A nanobody against bacterial Cmr5

The starting design was a 119-residue nanobody (VHH), modelled against the bacterial CRISPR type III-B/RAMP module-associated protein Cmr5. All structures and outcomes below are model predictions, and experiments might show different effects on binding.

Target sequence: MRGVDKYLAKALEYITDNLSLFSKPGSSAIQKAYKGYVASFGTIVKQSGLLPAVVLFSKSSEDDENTRRGDASKRPIVNAIYAMLQSETNLVDAEDQPDLVSFAQAHQNSSLARREVIYAAIALKLAMRTFEIEK

Starting nanobody sequence: QVQLQESGGGLVQAGGSLRLSCAASGSNSIFATMGWYRQAPGKLRELVAAILNDGFTLYADSVKGRFTISRDNAKNTVYLQMNSLKAEDTAVYYCNAILPSTGKFGKYWGQGTQVTVSS

In silico complex, binder last:
């Protein structure tokens, strides 16, 4: 619980400042898929490790054919987690680790980094509960 | 302008109970979270309990089963029922509220209320 609470305020701030990245054009509601994405990400980190989870979520984002079918991009999840780690920990060397993939590569054997990412994912899921969700 | 006003602190014997209240003024919006932190002298401020706008609750392990957080959205007020108080619960308790659900982001703190648990 202590680790989750340090990320909660930042998660709320990030979603507030970047709501359009989680919403369809013209909507202030978070797309329903993002709750599932965050829960799935956290589960994969727990079961398969930090790097496999981050790679999986980075490969399925933004510019592929599936995203263009109107499916929500997973990129906002990856970017939110990175911002939360950068804001709330001393683990991120932003010069050498400019994104979550490079962070995960640098820390792939770190149980601390894995735990912090899990806490950030839980906090992001909890923060999303406080926003309107698309039906 | 959002202001948070705590009440209900004081001196109580170990094993006793107190109920803290925190009323928010200056906003008609429902806060995404409301909660309580505490700080004892020489220690870091720690979360005690938080409650989301849908009623989901979070508790520090040290207070689970003894403390209950609740909120009244109509009154913009959060409560902390503290039972089975121990000497280690002695601290200044701070109300916290976060406002991102439909408005501008803001993180607000009260001035704190002293809770002292005597043996």
């Amino acid at each position: 619980m202590r680790g989750v609470d340090k990320y909660l305020a930042k998660a709320l701030e990030y979603i507030t400042d970047n709501l359009s990245l989680f919403s369809k054009p013209g909507s202030s509601a978070i797309q329903k898929a993002y709750k599932g994405y965050v829960a799935s990400f956290g589960t994969i980190v727990k079961q398969s490790g930090l790097l496999p989870a981050v790679v999986l979520f980075s490969k399925s984002s933004e510019d592929d054919e599936n995203t263009r079918r109107g499916d929500a991009s997973k990129r906002p999840i990856v970017n939110a987690i990175y911002a939360m780690l950068q804001s709330e920990t001393n683990l991120v060397d932003a010069e050498d680790q400019p994104d979550l993939v490079s962070f995960a590569q640098a820390h792939q054997n770190s149980s601390l980094a894995r735990r912090e990412v899990i806490y950030a994912a839980i906090a992001l899921k909890l923060a999303m509960r406080t926003f309107e969700i698309e039906k | 302008q959002v202001q948070l006003q705590e009440s209900g602190g004081g001196l109580v014997q170990a094993g006793g109970s107190l109920r803290l209240s925190c009323a928010a003024s200056g906003s008609n919006s429902i806060f995404a979270t409301m909660g309580w932190y505490r700080q004892a002298p020489g220690k870091l401020r720690e979360l005690v309990a938080a409650i989301l706008n849908d009623g989901f609750t979070l508790y520090a392990d040290s207070v689970k089963g003894r403390f209950t957080i609740s909120r009244d959205n109509a009154k913009n007020t959060v409560y902390l029922q503290m039972n089975s108080l121990k000497a280690e619960d002695t601290a200044v308790y701070y109300c916290n509220a976060i406002l991102p659900s439909t408005g501008k982001f803001g993180k607000y703190w009260g001035q704190g209320t002293q809770v002292t648990v005597s043996s």

Residues are numbered sequentially along each chain, without an antibody numbering scheme. The nanobody sat across two mostly helical stretches of Cmr5, one near each end of the target's sequence. CDR3 mainly covered the N-terminal stretch: I98 lay against target A9 and L12, F105 against target L12 and E13, and K107 by target A9, while P100 reached target T16 and the loop residue F131. Framework residue L47 met target M1 and D5.

CDR2 covered the C-terminal stretch. L52 rested on target L126, R129 and T130, F56 on target L126 and R129, and L58 on target L126. N53 made a hydrogen bond to the backbone of target T130, and D54 formed a salt bridge with target R129. From CDR1, A32 spanned the two stretches by touching target L12 and T130. Each step was made from the current lead and compared with it, beginning with this design.

Step 1. The replacement D54Y, in CDR2, outperformed the starting design in silico. The aspartate's salt bridge with target R129 gave way to a tyrosine that lay against target R129 and T130 and made a hydrogen bond to the backbone of target L126. Nearby, binder L52 and F56 lost contact with target R129, and binder L58 with target L126. An arginine offers a long aliphatic stem and a flat guanidinium group as well as a charge, so covering it with a ring may have been worth more than pairing with it at a surface where water competes. Y54 was carried forward.

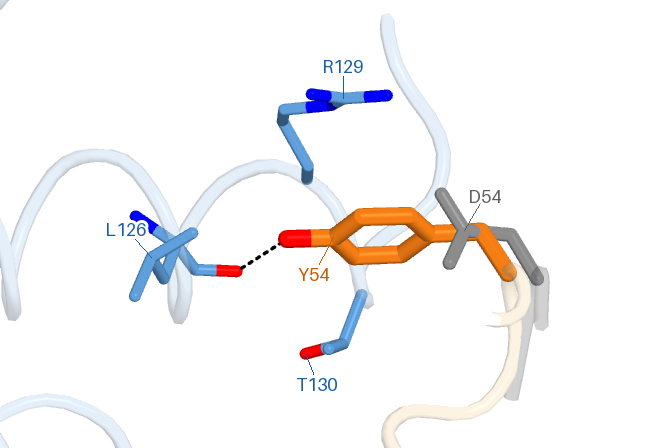
D54Y beside target L126, R129 and T130, with the old side chain in gray, the new one in orange and target residues in blue. Only one of the repeated predictions is pictured each time, with dashes for its possible hydrogen bonds; the discussion ignores those that don't recur across predictions.

Step 2. K107E, in CDR3, was expected to enhance affinity. In this comparison both lysine and glutamate only grazed target A9, so the contacts did not explain the gain. Reversing a charge can alter longer-range electrostatics or the preferred shape of a loop, but either explanation would be a guess here. E107 joined Y54 in the current lead.

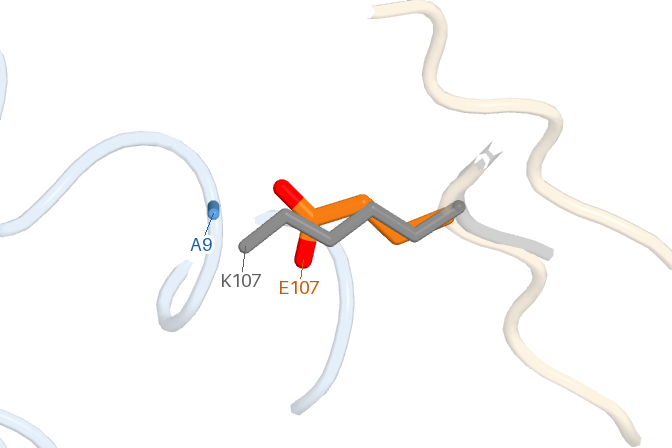
K107E and target A9.

Step 3. With Y54D, which returned the aspartate to CDR2, the design was less likely to bind, by the model. The salt bridge with target R129 came back, as did the contacts of binder L52 and F56 with target R129 and of binder L58 with target L126. Lost were the ring's cover over target R129 and T130 and its hydrogen bond to target L126. This agreed with step 1, now with E107 present, and suggested that the recovered contacts were worth less than those of the tyrosine. The current lead kept Y54.

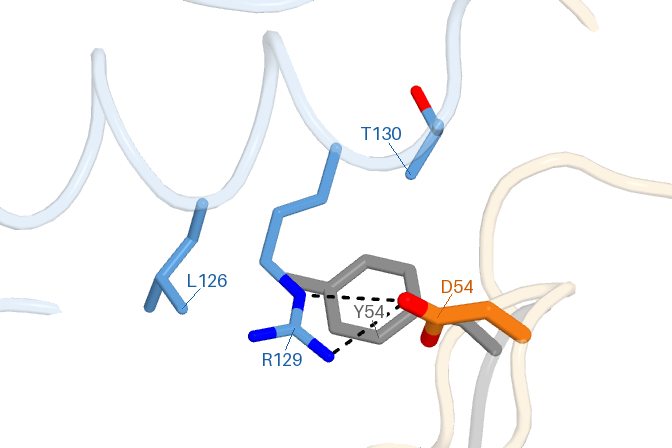
Y54D with target L126, R129 and T130.

Step 4. T33I in CDR1 and P100V in CDR3, made together, outperformed the current lead in silico. At binder position 33, threonine and isoleucine alike made only glancing contact with target L8 and L12. At position 100, the proline had by this stage rested on target F131 alone, whereas valine reached target L12 as well. A branched hydrocarbon suits the greasy surface of a leucine and a phenylalanine, which made the valine a plausible source of the gain, but this step could not separate the two replacements. Both were carried forward.

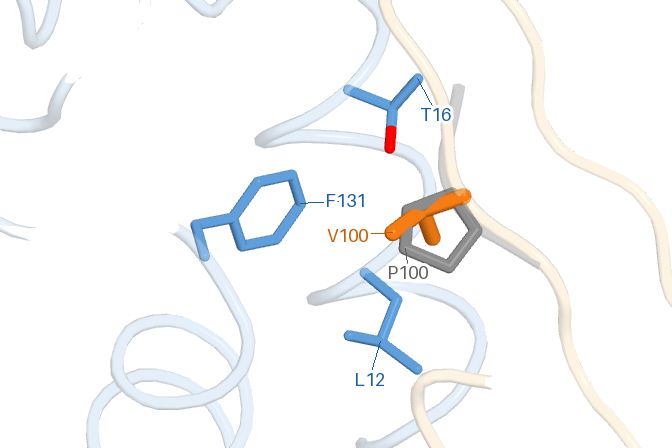
P100V among target L12, T16 and F131.

Step 5. F105L, in CDR3, was expected to reduce affinity sharply. In the current lead, the phenylalanine lay along the target's N-terminal helix, covering A9, L12, E13 and T16. Leucine held on to target L12 and E13 but fell short of A9 and T16 at either end. Binder I33 gained contact with target L8 and L12, and binder V100 with target T16, without making up the loss. Leucine is also hydrophobic, so the ring's breadth and flat shape probably mattered. F105 stayed.

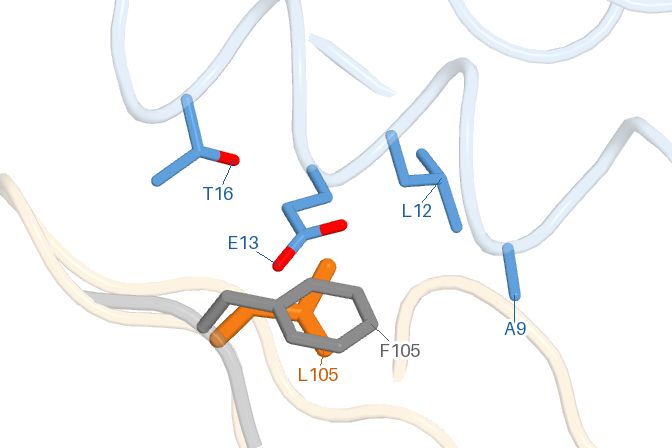
F105L against target A9, L12, E13 and T16.

Step 6. The CDR3 pair F105G and E107K underperformed the current lead in silico by a wide margin. Glycine, having no side chain, kept no lasting hold on the helix that the phenylalanine had covered. The restored lysine settled against target A9, which the glutamate had only brushed, and binder I33 moved against target L8 and L12. Removing the ring was likely costly, given step 5, but the pair also undid the favorable replacement from step 2, so the loss could not be assigned to one change. Neither was kept.

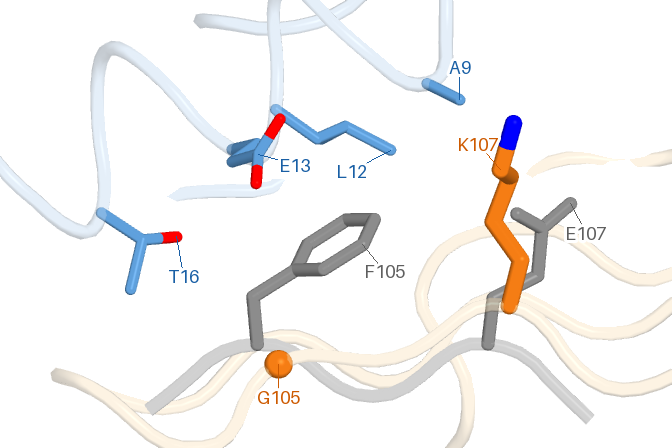
F105G and E107K with target A9, L12, E13 and T16.

Step 7. G103F, in CDR3, left the design much less likely to bind, by the model. The glycine had been just within reach of target T16, and the phenylalanine made only faint contact with target T16 and L19. So small a change in contacts did not account for so large a drop. Glycine can adopt backbone angles that are unfavorable for other residues and fits where space is tight, so the loop may have needed it to position its neighbors. G103 was retained.

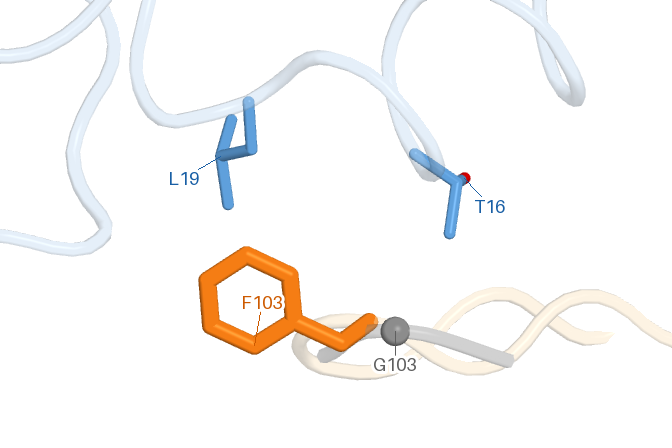
G103F near target T16 and L19.

Step 8. I98Y, in CDR3, performed about as well as the current lead in silico. Tyrosine lay against target A9 and L12 just as isoleucine had, and binder I33 drew closer to target L8 and L12. The position apparently accepted either a branched or an aromatic side chain over this nonpolar patch, with no evident return on the added size or the hydroxyl. The current lead kept I98.

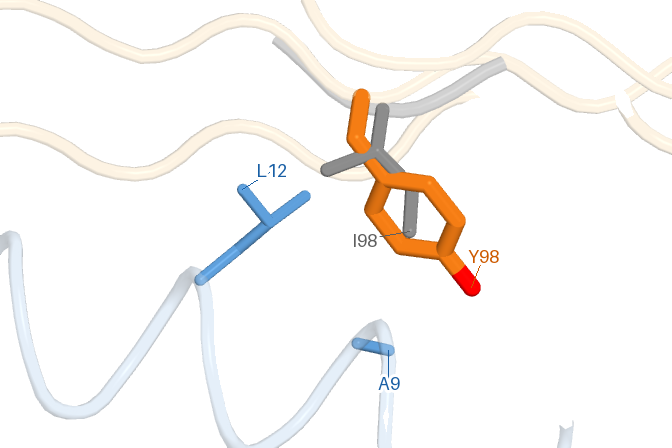
I98Y against target A9 and L12.

Step 9. Expected affinity was essentially unchanged by T102R, in CDR3. Neither threonine nor arginine engaged the target consistently, although binder I33 gained contact with target L12. A side chain that stays clear of the target can often change in length and charge at little cost, which probably explained the tolerance. The replacement was not adopted.

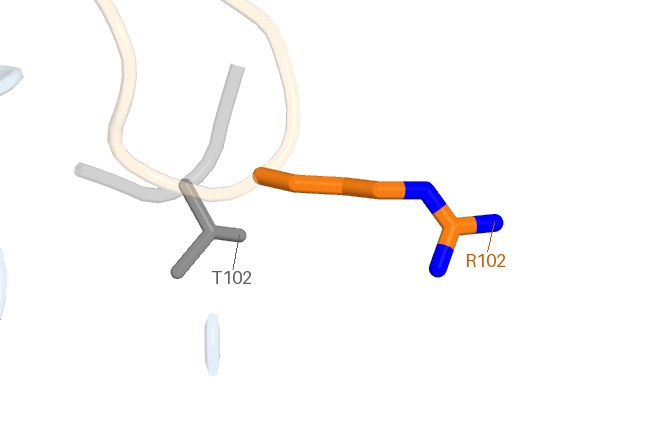
T102R, with no target residue close enough to be drawn.

Step 10. With I33V, in CDR1, the design was about as likely to bind as before, by the model. Isoleucine had skimmed target L8 and L12, while the shorter valine sat against target L8. Both are branched and nonpolar, a reasonable match for leucines, and the difference of one carbon seemed unimportant at this lightly engaged position. I33 remained.

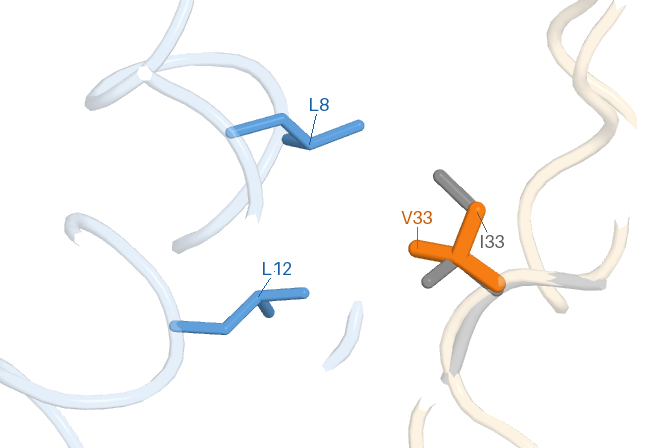
I33V beside target L8 and L12.

Step 11. F56H, in CDR2, neither outperformed nor underperformed the current lead in silico. Histidine rested on target L126, as phenylalanine had. A smaller, more polar ring was apparently enough to preserve this contact, which suggested that the position did not depend on a strongly hydrophobic side chain. F56 was left in place.

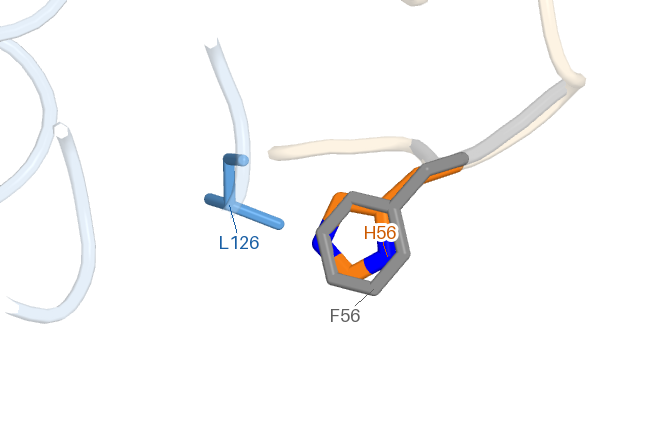
F56H against target L126.

Step 12. For F105I, in CDR3, a large reduction in affinity was expected. Like leucine in step 5, isoleucine touched target L12 and E13 but gave up target A9 and T16. Binder I33 again gained contact with target L8 and L12, and again this did not rescue the design. Two differently branched side chains had lost the same contacts, strengthening the inference that the position needed the span of the ring. The current lead kept F105.

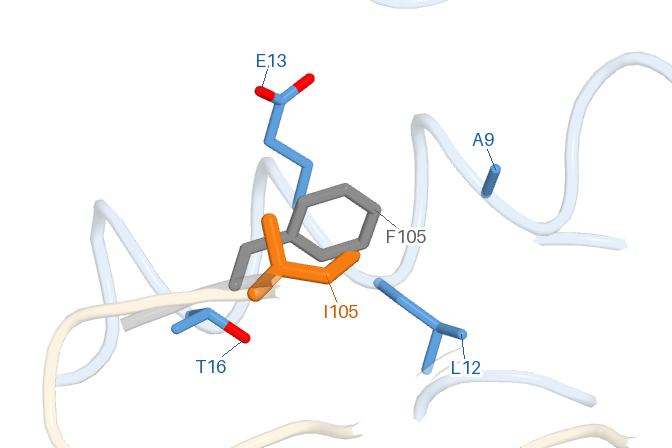
F105I with target A9, L12, E13 and T16.

Step 13. F105Q, at the same CDR3 position, underperformed heavily in silico. The model could not place this variant on the target with confidence, so there were no reliable new contacts to compare with the phenylalanine's cover of target A9, L12, E13 and T16. Glutamine is flexible and polar, and presumably could not stand in for a broad, flat, nonpolar face. It was discarded.

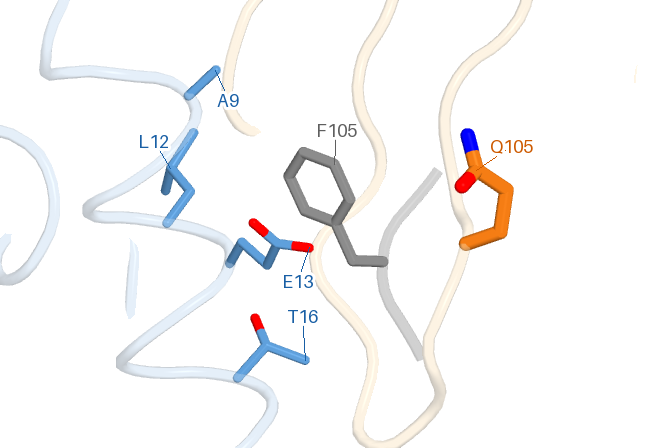
F105Q and target A9, L12, E13 and T16.

Step 14. By the model, G103N in CDR3 made the design less likely to bind. Asparagine, like glycine, only brushed target T16, so the contacts offered no explanation. The loss was milder than with phenylalanine in step 7. That would fit a need for little bulk or an unusual backbone shape, since asparagine is smaller than phenylalanine and tolerates glycine-like angles better than most residues. G103 stayed.

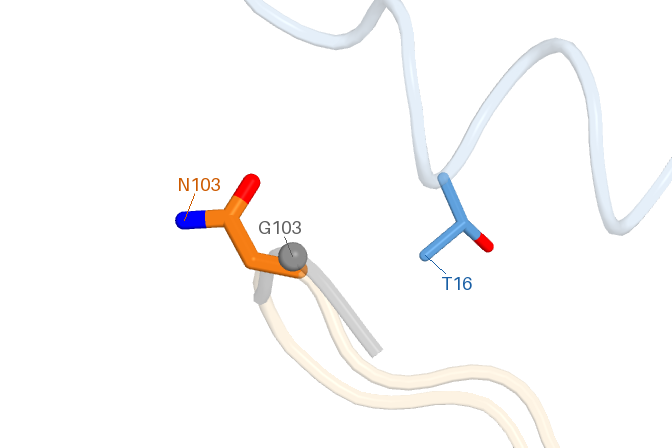
G103N near target T16.

Step 15. Y54F, in CDR2, was expected to leave affinity about the same. Removing the hydroxyl removed the hydrogen bond to the backbone of target L126, while the ring still lay against target R129 and T130. This separated the tyrosine's two roles and suggested that its advantage over aspartate came mainly from the ring. A hydrogen bond can add little overall when its partners must give up water to form it. The current lead retained Y54.

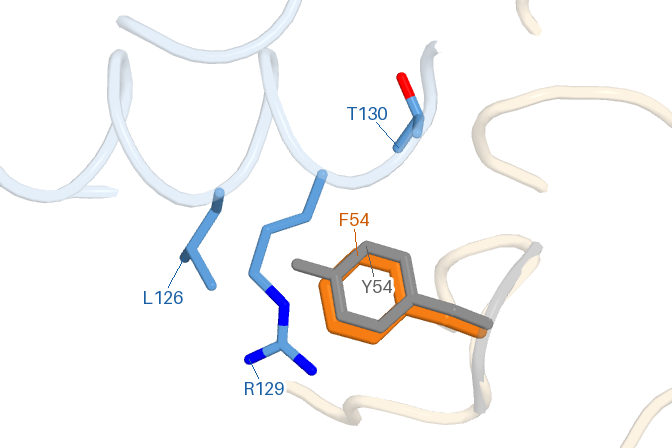
Y54F with target L126, R129 and T130.

Step 16. K104R, in CDR3, came out level with the current lead in silico. Lysine and arginine each made only marginal contact with target T16. The replacement preserved a long, positively charged side chain at the edge of the interface, so it probably changed little that the target encountered. K104 was kept.

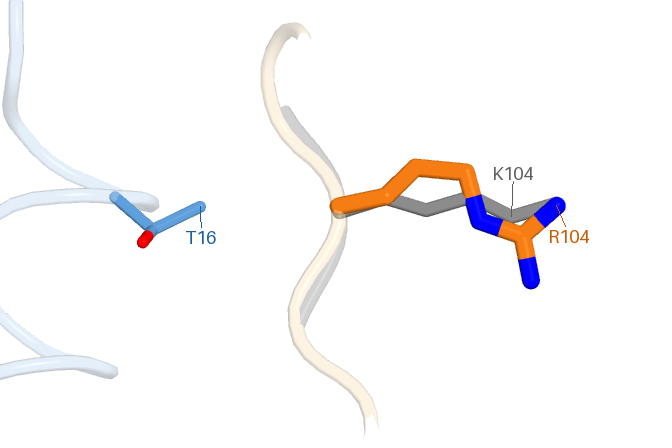
K104R near target T16.

Step 17. V100P, which restored the original CDR3 proline, was expected to reduce affinity. Proline still touched target F131 but lost the valine's contact with target L12, while binder I33 closed in on target L8 and L12. Because I33 was present in both designs, this step isolated position 100 and showed that valine contributed in its own right. Its reach to both hydrophobic target residues was a likely reason, though proline's restriction of the backbone may also have mattered. V100 stayed.

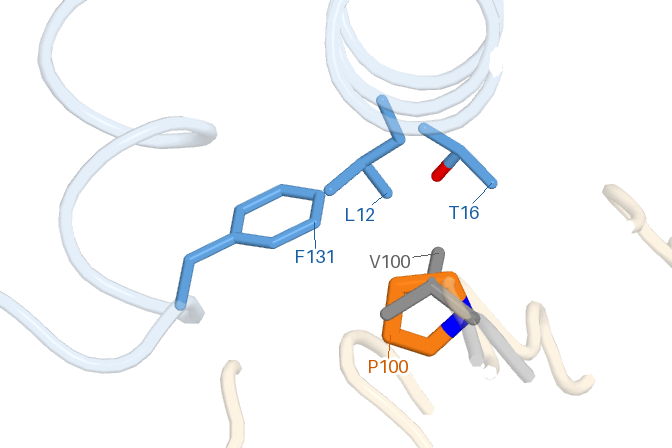
V100P among target L12, T16 and F131.

Step 18. Combining Y54D and F56L in CDR2 gave a design about as likely to bind as the current lead, by the model. The aspartate traded the tyrosine's ring contacts and hydrogen bond for the salt bridge with target R129, and leucine at binder position 56 lay against target R129 where phenylalanine had met target L126. Binder L52 likewise shifted from target L126 to R129, binder L58 picked up target L126, and binder A32 lost target L12. Since Y54D alone had underperformed in step 3, the leucine may have compensated by helping to enclose the arginine. However, F56L was never tried alone, and the current lead had changed since that step. The pair was not adopted.

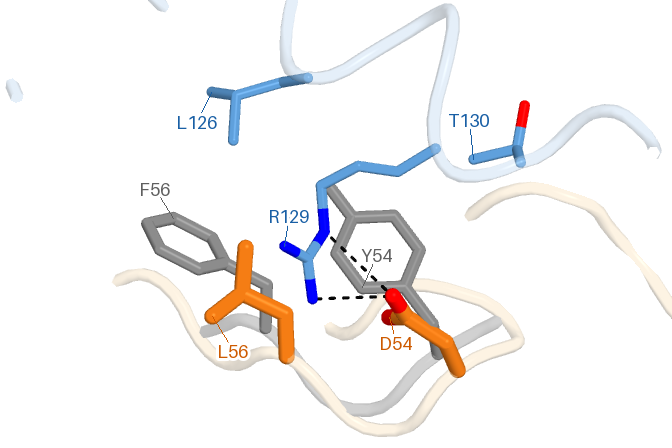
Y54D and F56L with target L126, R129 and T130.

The best design overall was the one reached in step 4, carrying T33I, D54Y, P100V and K107E. It far outperformed the starting design in silico, and its interface was predicted with confidence.

Final nanobody sequence: QVQLQESGGGLVQAGGSLRLSCAASGSNSIFAIMGWYRQAPGKLRELVAAILNYGFTLYADSVKGRFTISRDNAKNTVYLQMNSLKAEDTAVYYCNAILVSTGKFGEYWGQGTQVTVSS

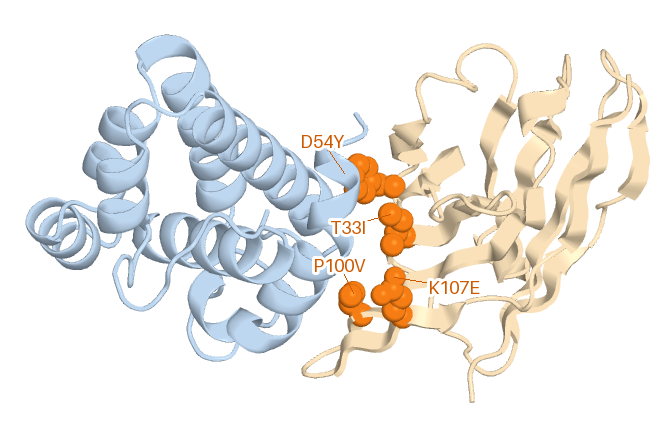
The whole final complex, with the target in pale blue, the binder in pale orange and the side chains that differ from the start as orange spheres.

For this target, the predictions favored nonpolar cover of the N-terminal helix around Cmr5 L12, supplied mainly by CDR3. Binder position 105 was the most demanding: phenylalanine spanned target A9, L12, E13 and T16, and every alternative tried, all of them non-aromatic, fared far worse. Valine was preferred to proline at binder position 100, where it linked target L12 and F131, and either isoleucine or tyrosine served at position 98 over target A9 and L12. Glycine was favored at binder position 103 and glutamate over lysine at 107, although direct contacts explained neither preference.

On the C-terminal stretch, the predictions favored an aromatic ring at binder position 54 over target R129 and T130, with the hydroxyl optional. Aspartate drew level there only when accompanied by F56L. Binder A32, L52 and N53 also held target T130 in the final design, but were never varied. The conservative replacements at binder positions 33 and 104, histidine at 56 and arginine at 102 were tolerated without gain. The changes to avoid, by the model, were removing the ring at 105, adding a side chain at 103, restoring proline at 100, and trading the ring at 54 for a salt bridge alone.